# Designing a nanobody against an archaeal UPF0235 protein

The target was the UPF0235 protein ENW02_01450, from a Candidatus Woesearchaeota archaeon.

Target sequence: MKIVTVKIKPNASETKILSQNENKLEVAVAAPPEQNKANIELLKFLTKHFKSKVKIIRGLHSREKIIKID

Starting nanobody, numbered sequentially rather than by an antibody scheme: DVQLVESGGGLVNPGGSLRLSCAASGRTFSKSLMGWFRQAPGKEREFVVAIYKNLVMEDAVSLEGRFTISRDNAKNTVYLQINSLRPEDTAVYYCASLLKPGGGRADSPSSYDYWGQGTLVTVSS

Predicted structure:
């Protein structure tokens, strides 16, 4: 179980990790920021990347989010 | 056309646990974003948690992981496990369905297309 801070850059051409350190990620997200779209794309990407369940626990409306990784 | 029926509410002592259920009718359950909200007397409806497939969205660190959402697609049912109940958790808990998961905000009541009638959770003081 791990908690990370994720800063997103929405409206990207592809979803990918831009930078990473111990407990912070910066992620380009290939989706618009509004209406769950970026959040859904981010969670799908991080689930595959970490091969674990992930959830947003804070920052649903923010470019900076707190993500719990099981 | 979707009907949602919540159950599992009741009177519980502080520190207790409850599992709420939301049984959905209709053909779109597995493709919908399902949310739990709660409304204490005199308060506005408050977002608790949402799930789309296995993707979970919360926005209340103060809940301290006490609320766990899950789903059983074979039964068209979403669950809310509530642990370590506190008097401030007393509310009517509502299940809601958003048919197009990218068509609204998970934490906005106005985004949801269908609502259940609610189930009352009372935590004694």
């Amino acid at each position: 179980m791990k908690i990370v801070t994720v800063k997103i850059k929405p409206n990207a051409s592809e979803t990918k990790i831009l930078s990473q350190n111990e407990n912070k990620l910066e992620v380009a997200v290939a989706a618009p920021p509004e209406q769950n779209k970026a959040n859904i794309e981010l969670l799908k990407f991080l689930t595959k990347h970490f091969k674990s369940k992930v959830k947003i626990i804070r920052g649903l409306h923010s470019r900076e989010k707190i993500i719990k990784i099981d | 056309d979707v009907q949602l029926v919540e159950s599992g509410g009741g009177l519980v002592n502080p520190g207790g646990s409850l599992r709420l259920s939301c049984a959905a009718s209709g053909r779109t359950f597995s493709k919908s974003l399902m949310g739990w909200f709660r409304q204490a007397p005199g308060k506005e409806r408050e977002f608790v948690v949402a799930i789309y497939k296995n993707l979970v969205m919360e926005d209340a660190v103060s809940l301290e992981g006490r609320f766990t959402i899950s789903r059983d697609n074979a039964k068209n049912t979403v669950y809310l496990q509530i642990n370590s109940l506190r008097p401030e958790d007393t509310a009517v808990y509502y299940c809601a369905s958003l048919l197009k998961p990218g068509g609204g905000r998970a934490d906005s009541p106005s985004s949801y297309d269908y609502w259940g009638q609610g189930t009352l959770v009372t935590v004694s003081s």

All structures and binding outcomes here were computed, not measured.

## The target's strand and the loop around Gln35

The first trial made the substitution E58M in the binder's CDR2. Glu58 had packed against Lys55 and Ile57 on a target strand, with a salt bridge to Lys55 and a backbone hydrogen bond to Ile56. The variant was predicted to be a better binder and became the parent sequence. Met58 kept the backbone bond, while the binder's Glu64 took over the salt bridge, Val61 reached target Ile57, and Asp59 bonded to the backbone of target Leu60. Removing the charge may have let this stretch settle against the strand.

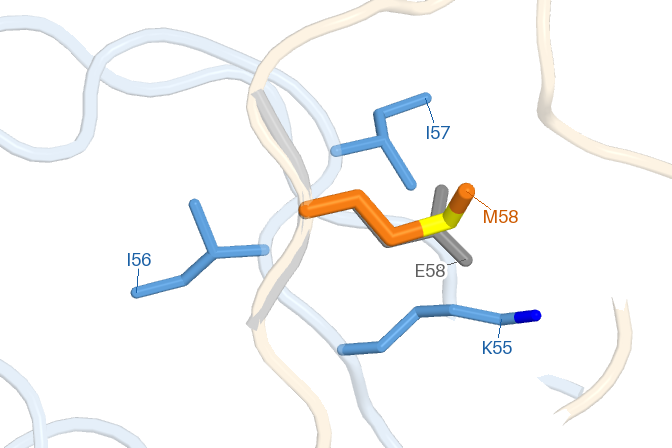
E58M beside target Lys55, Ile56 and Ile57, with the old side chain gray, the new one orange and target residues blue. Each close-up shows one of several predicted models, with close polar atoms joined by dashes; some don't hold up in repeat predictions, and the text doesn't count them.

Trial 2 combined G102W and G103T in CDR3. Both glycines had grazed target Gln35, and Gly102 also brushed Lys37 and Ile40. With these substitutions, predicted affinity fell sharply. No reliable pose emerged, so the cause was unclear, though a bulky ring beside a branched residue may have strained the loop.

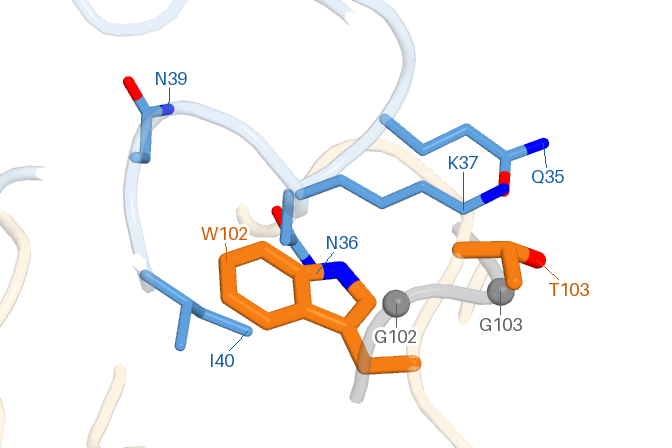
G102W and G103T overlaid on the parent's pose, near target Gln35, Asn36, Lys37 and Ile40.

Trial 3 paired N54G with R105Y. The binder's Asn54 had only brushed target Lys53, while Arg105 packed against and hydrogen bonded to target His61. The variant showed better predicted binding, and both substitutions were carried forward. Gly54 made no consistent contact, whereas Tyr105 lay against target Glu34, Gln35 and His61. A flat ring spanning both target loops could explain the gain, but neither substitution was tested alone.

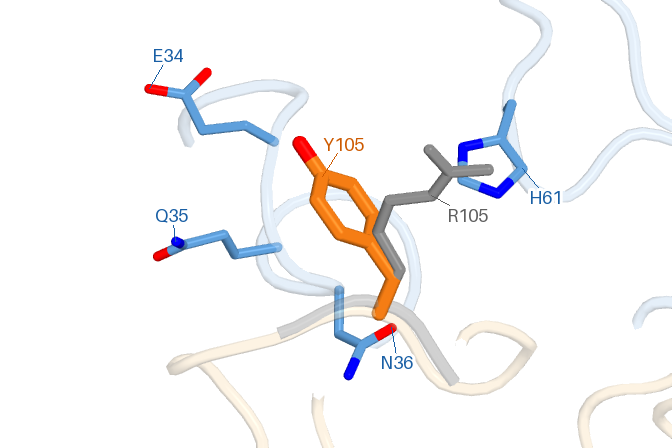
R105Y among target Glu34, Gln35, Asn36 and His61.

## The helix face and its neighboring loops

Next came L55P and G103K. The binder's Leu55 had rested on Leu43 and Lys44 of the target's helix, and Gly103 lay lightly against Gln35. This was likely a far poorer binder than the parent sequence. The model could not place it with confidence. Proline may have distorted CDR2, or the added lysine may have been unwelcome near target Lys37.

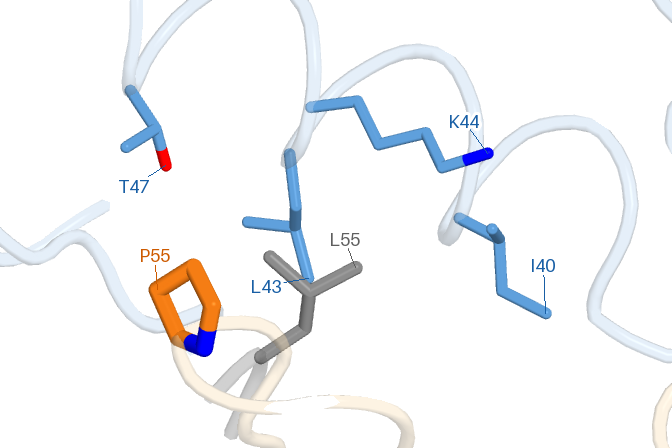
L55P facing target Ile40, Leu43, Lys44 and Thr47.

Trial 5 introduced Y52L and G102F, where the binder's Tyr52 had packed on target Ile40 and Gly102 had skimmed Gln35, Lys37 and Ile40. Predicted affinity fell. Leu52 still met Ile40 and Phe102 packed against Asn36, Lys37 and Ile40, but the binder's Gly104 lost its backbone-to-backbone bond with Asn36. The ring may have gained its packing by displacing the loop.

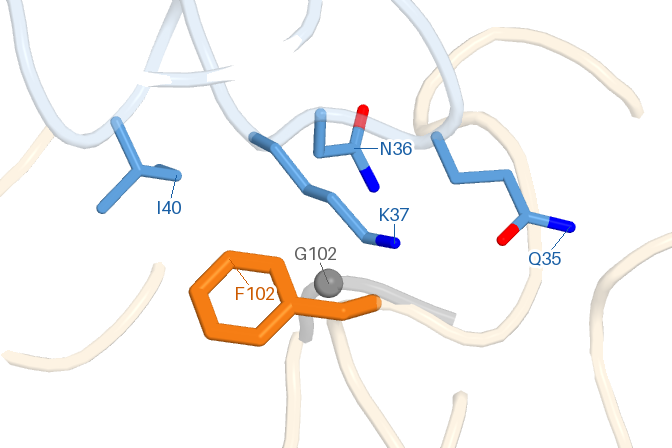
G102F beside target Gln35, Asn36, Lys37 and Ile40.

Trial 6 replaced two binder aspartates, with D59Y and D107S. Asp59 had hydrogen bonded to the backbone of target Gly59 and Leu60 and packed on Leu60, while Asp107 packed on Leu60 and His61 and bonded to His61. The variant showed much poorer predicted binding. It had no dependable pose, perhaps because both substitutions disturbed the hold on one target loop.

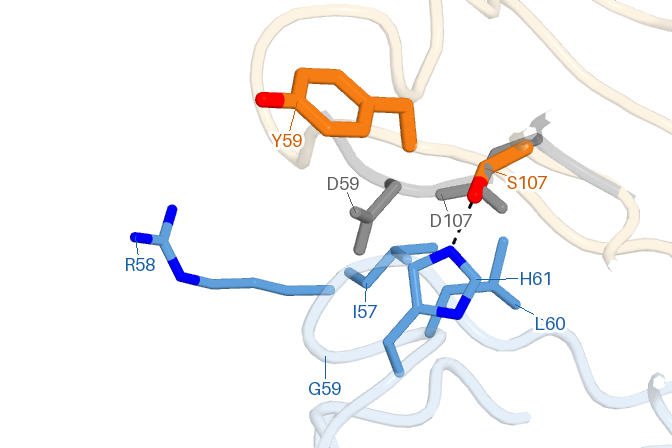
D59Y and D107S along the target segment from Ile57 to His61.

Trial 7 tested G104N alone, at a binder glycine whose backbone had hydrogen bonded to target Asn36. The result was likely a poorer binder. Asn104 only grazed Gln35 and Asn36, and the binder's Ala106 also lost its bond to Asn36. New bonds from Gly103 and Tyr105 to target Gln35, and packing of Met57 on target Leu43, did not compensate. This turn probably favored glycine's small size and backbone freedom.

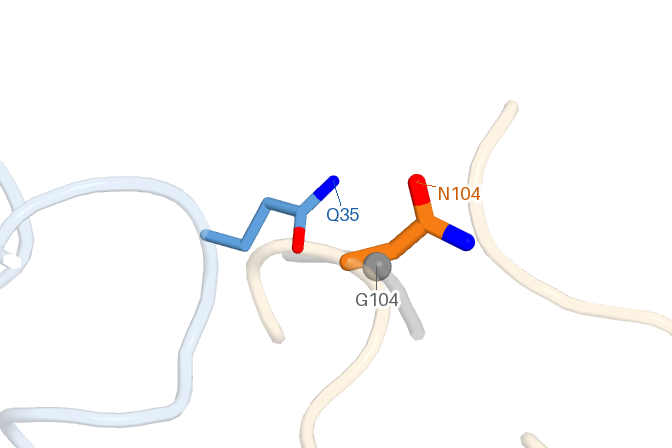
G104N next to target Gln35.

## CDR2 and CDR3 around Leu60 and Asn36

Trial 8 made two conservative changes, L55I and D59N, at the binder residues that had met target Leu43 and Lys44 and the Gly59–Leu60 backbone. Predicted affinity dropped steeply. Ile55 shifted to Ile40 and Leu43, Asn59 kept the aspartate's contacts, and Tyr105 gained a bond to the backbone of target Gln35. These modest differences did not explain so large a loss.

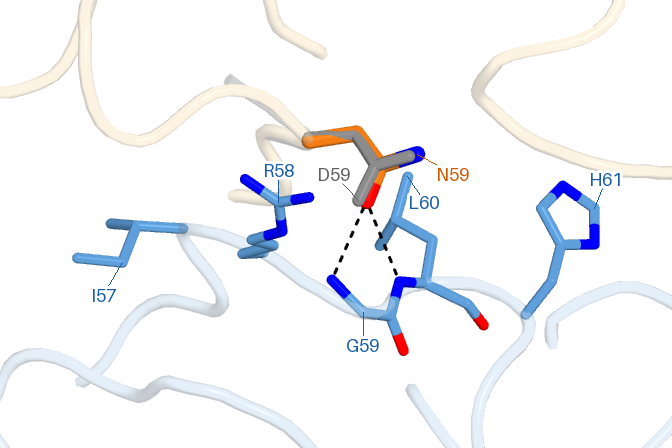
D59N beside target Ile57, Arg58, Gly59, Leu60 and His61.

Trial 9 combined V56D and D59W. The binder's Val56 had packed on target Lys55 and paired its backbone with Ile56, while Asp59 held the Gly59–Leu60 loop. The variant showed far poorer predicted binding. Its pose was uncertain, but aspartate generally suits strands less than valine does, and tryptophan could hardly mimic a small hydrogen bond acceptor.

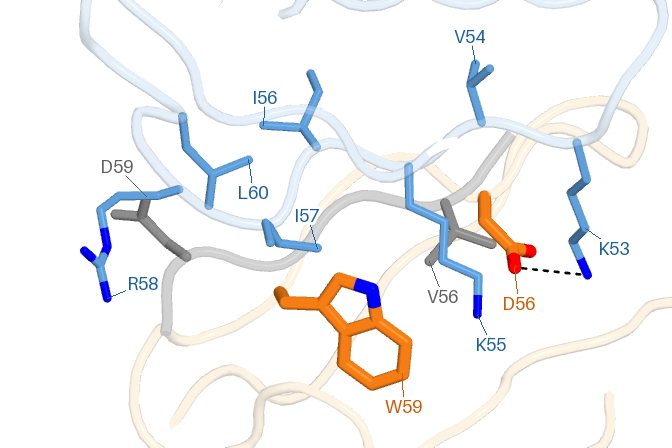
V56D and D59W along the target stretch from Lys53 to Leu60.

Trial 10 brought in G103N and G104Y, replacing the binder glycines that had brushed target Gln35 and bonded to Asn36, respectively. This was predicted to be a much poorer binder. Tyr104 kept the Asn36 bonds, and Asn103 and Tyr105 bonded to Gln35, although Tyr105 left Glu34. The contacts gave little explanation, but strain from losing Gly104 would fit trial 7.

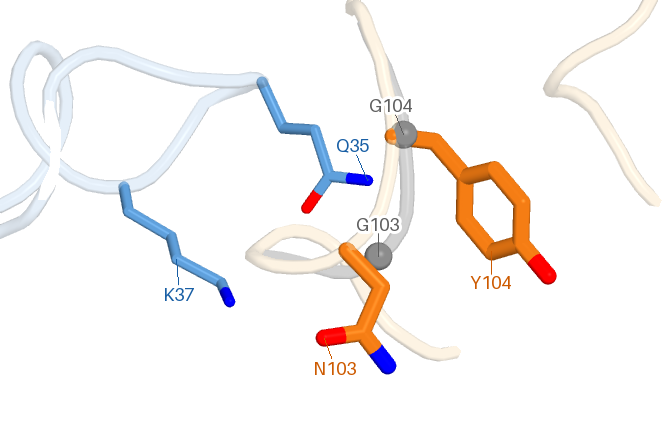
G103N and G104Y near target Gln35 and Lys37.

Trial 11 tried M58F with G103S. In the parent sequence, Met58 had bonded to the backbone of target Ile56 and packed on Ile57, and Gly103 grazed Gln35. Predicted affinity declined. Phe58 kept those contacts and added Lys55, the binder's Met57 reached Ile56, and Ser103 still only skimmed Gln35. Extra packing evidently did not guarantee a gain, and the reason for the loss stayed unclear.

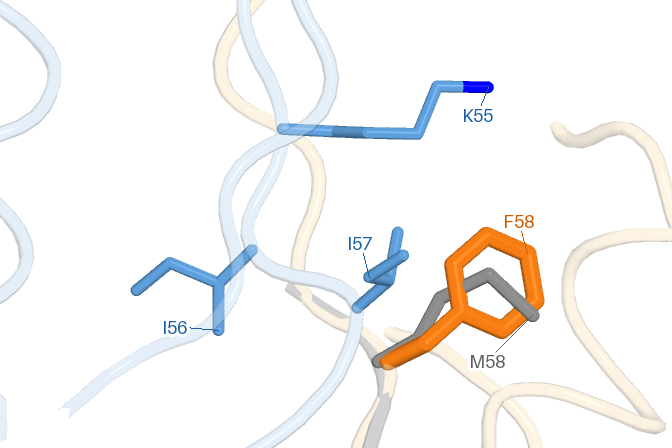
M58F against target Lys55, Ile56 and Ile57.

Trial 12 reversed a charge with D107K, where the binder's Asp107 had packed on target Leu60 and His61 and bonded to His61. The variant showed essentially unchanged predicted binding and was not kept. Lys107 retained the packing without the hydrogen bond, and Tyr105 gained a bond to the backbone of target Gln35. The acid therefore looked dispensable, making D59Y the likelier culprit in trial 6.

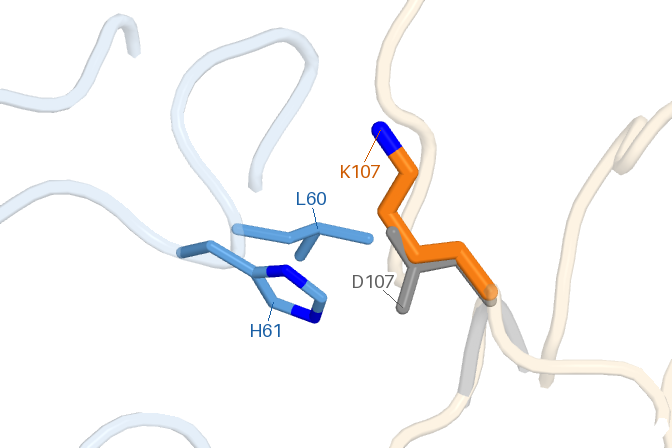
D107K beside target Leu60 and His61.

Trial 13 paired M57L with D59Y. Both original binder residues had packed on target Leu60, with Asp59 also bonding to that loop's backbone. The variant was likely a far poorer binder. Leu57 moved to target Leu43 and took over backbone pairing with Ile56 from Val56 and Met58, while Tyr59 turned to Lys55. The binder's Phe47 left Leu60, which Met58 now touched. CDR2 appeared to have slipped out of register, possibly for lack of the aspartate anchor.

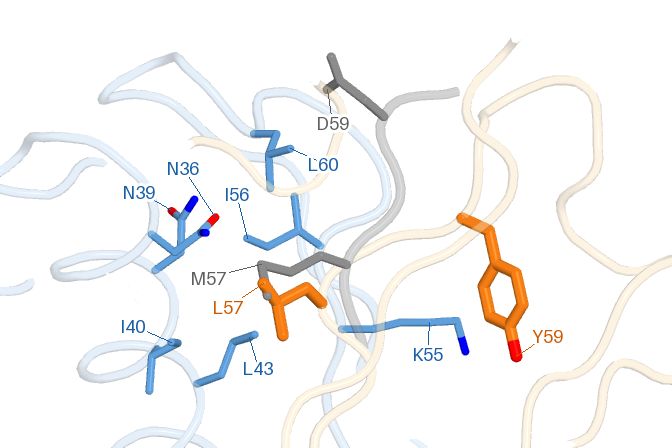
M57L and D59Y among target Asn36, Ile40, Leu43, Lys55, Ile56 and Leu60.

## Lys37, Ile40 and the Leu60 loop

Trial 14 introduced G102D and G103M, at the binder glycines that had lightly touched target Gln35 and, for Gly102, Lys37 and Ile40. Predicted affinity rose, and this became the parent sequence. Asp102 hydrogen bonded through its backbone to Lys37, while Met103 just brushed Gln35 and Lys37. A small acid may have suited the lysine's surroundings better than the earlier aromatic rings, although no salt bridge appeared and the credit could not be divided.

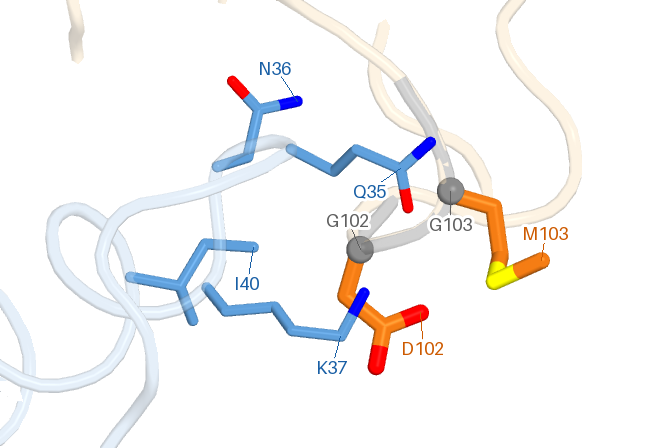
G102D and G103M near target Gln35, Asn36, Lys37 and Ile40.

Trial 15 combined P101L and A106V, at binder residues whose backbones had both bonded to target Asn36. The variant showed much poorer predicted binding. Both bonds survived, and Leu101 reached target Ile40 while Val106 reached Leu60. However, Asp102 lost its bond to Lys37, Gly104 its backbone pairing with Asn36, and Tyr105 its contact with Glu34. The larger side chains probably pushed CDR3 out of shape.

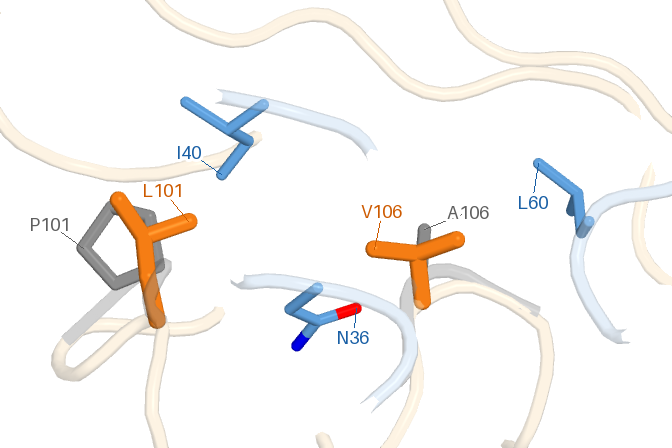
P101L and A106V beside target Asn36, Ile40 and Leu60.

Trial 16 used L55V and D59Y, changing the binder's contacts with target Leu43 and Lys44 and with the Gly59–Leu60 backbone. This was expected to be a far poorer binder. No trustworthy pose was found, though a shorter reach to the helix and the missing aspartate were both plausible causes.

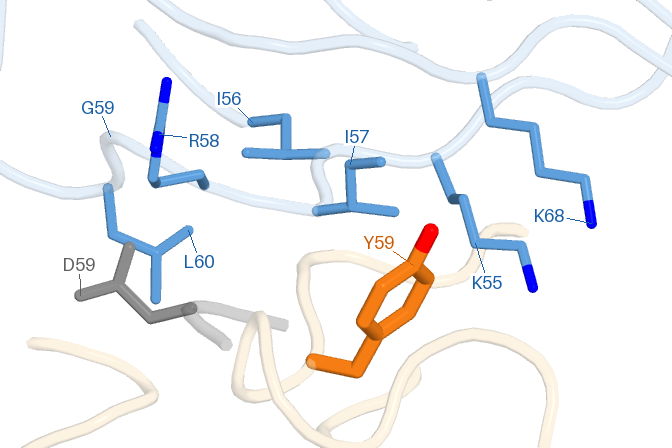
D59Y overlaid on the parent's pose, near target Lys55 through Leu60 and Lys68.

Trial 17 put L55I and D59E at those same helix and loop contacts. Predicted affinity fell steeply. Ile55 again traded target Lys44 for Ile40, and Glu59 kept the loop bonds while adding a backbone bond to Arg58. Yet the binder's Ala60 lost its backbone pairing with target Ile57, and Glu64 no longer packed on Lys55. The longer acid may have displaced the strand, though L55I, shared with trial 8, could equally have been responsible.

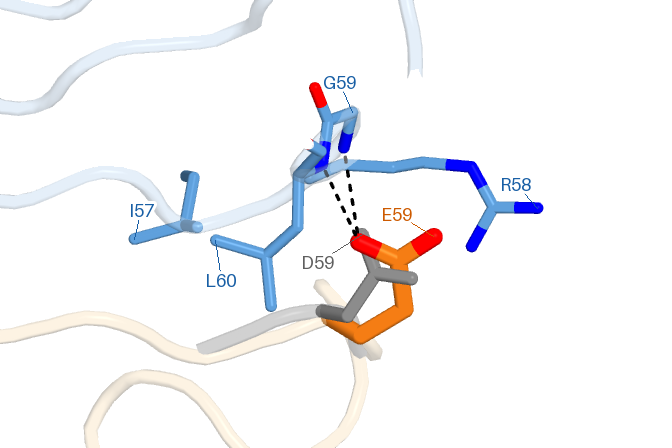
D59E beside target Ile57, Arg58, Gly59 and Leu60.

## What this target wants from a binder

The best design came from trial 14 and carried N54G, E58M, G102D, G103M and R105Y. It had a confidently modelled interface and was predicted to bind far better than the starting nanobody.

Final sequence: DVQLVESGGGLVNPGGSLRLSCAASGRTFSKSLMGWFRQAPGKEREFVVAIYKGLVMMDAVSLEGRFTISRDNAKNTVYLQINSLRPEDTAVYYCASLLKPDMGYADSPSSYDYWGQGTLVTVSS

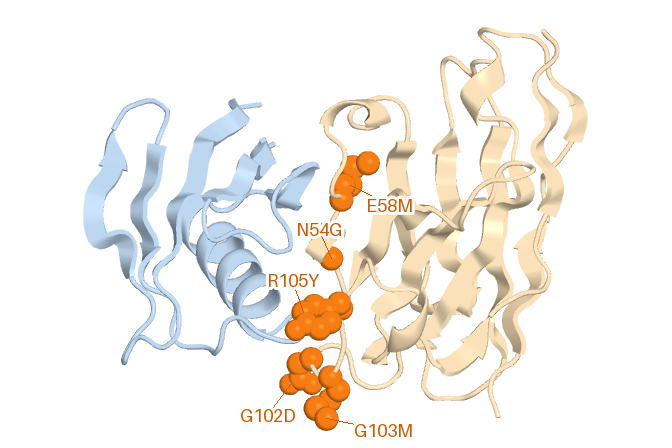
The final complex, with the target pale blue, the binder pale orange and side chains that differ from the start as orange spheres.

Along the target's strand, the predictions favored backbone pairing from the binder's Val56, Met58 and Ala60 to Ile56 and Ile57. Methionine beat glutamate at 58, with framework Glu64 supplying salt bridges to target Lys55 and Lys68. On either side, the favored designs had binder Tyr52 and Leu55 on the helix, Phe47 and Met57 on target Leu60, and Asp59 on that loop's backbone. Every variant replacing Leu55 or Asp59 fared far worse, even with similar side chains, although each carried a second substitution.

In CDR3, the predictions favored keeping Pro101, Gly104 and Ala106, whose backbones held target Asn36. They also favored a small acid at 102 together with methionine at 103, and tyrosine at 105 alongside Gly54 in CDR2. Position 107 accepted either aspartate or lysine. They argued against aromatic rings at 59 or 102, replacing Gly104, and adding bulk that gained packing at the expense of backbone hydrogen bonds.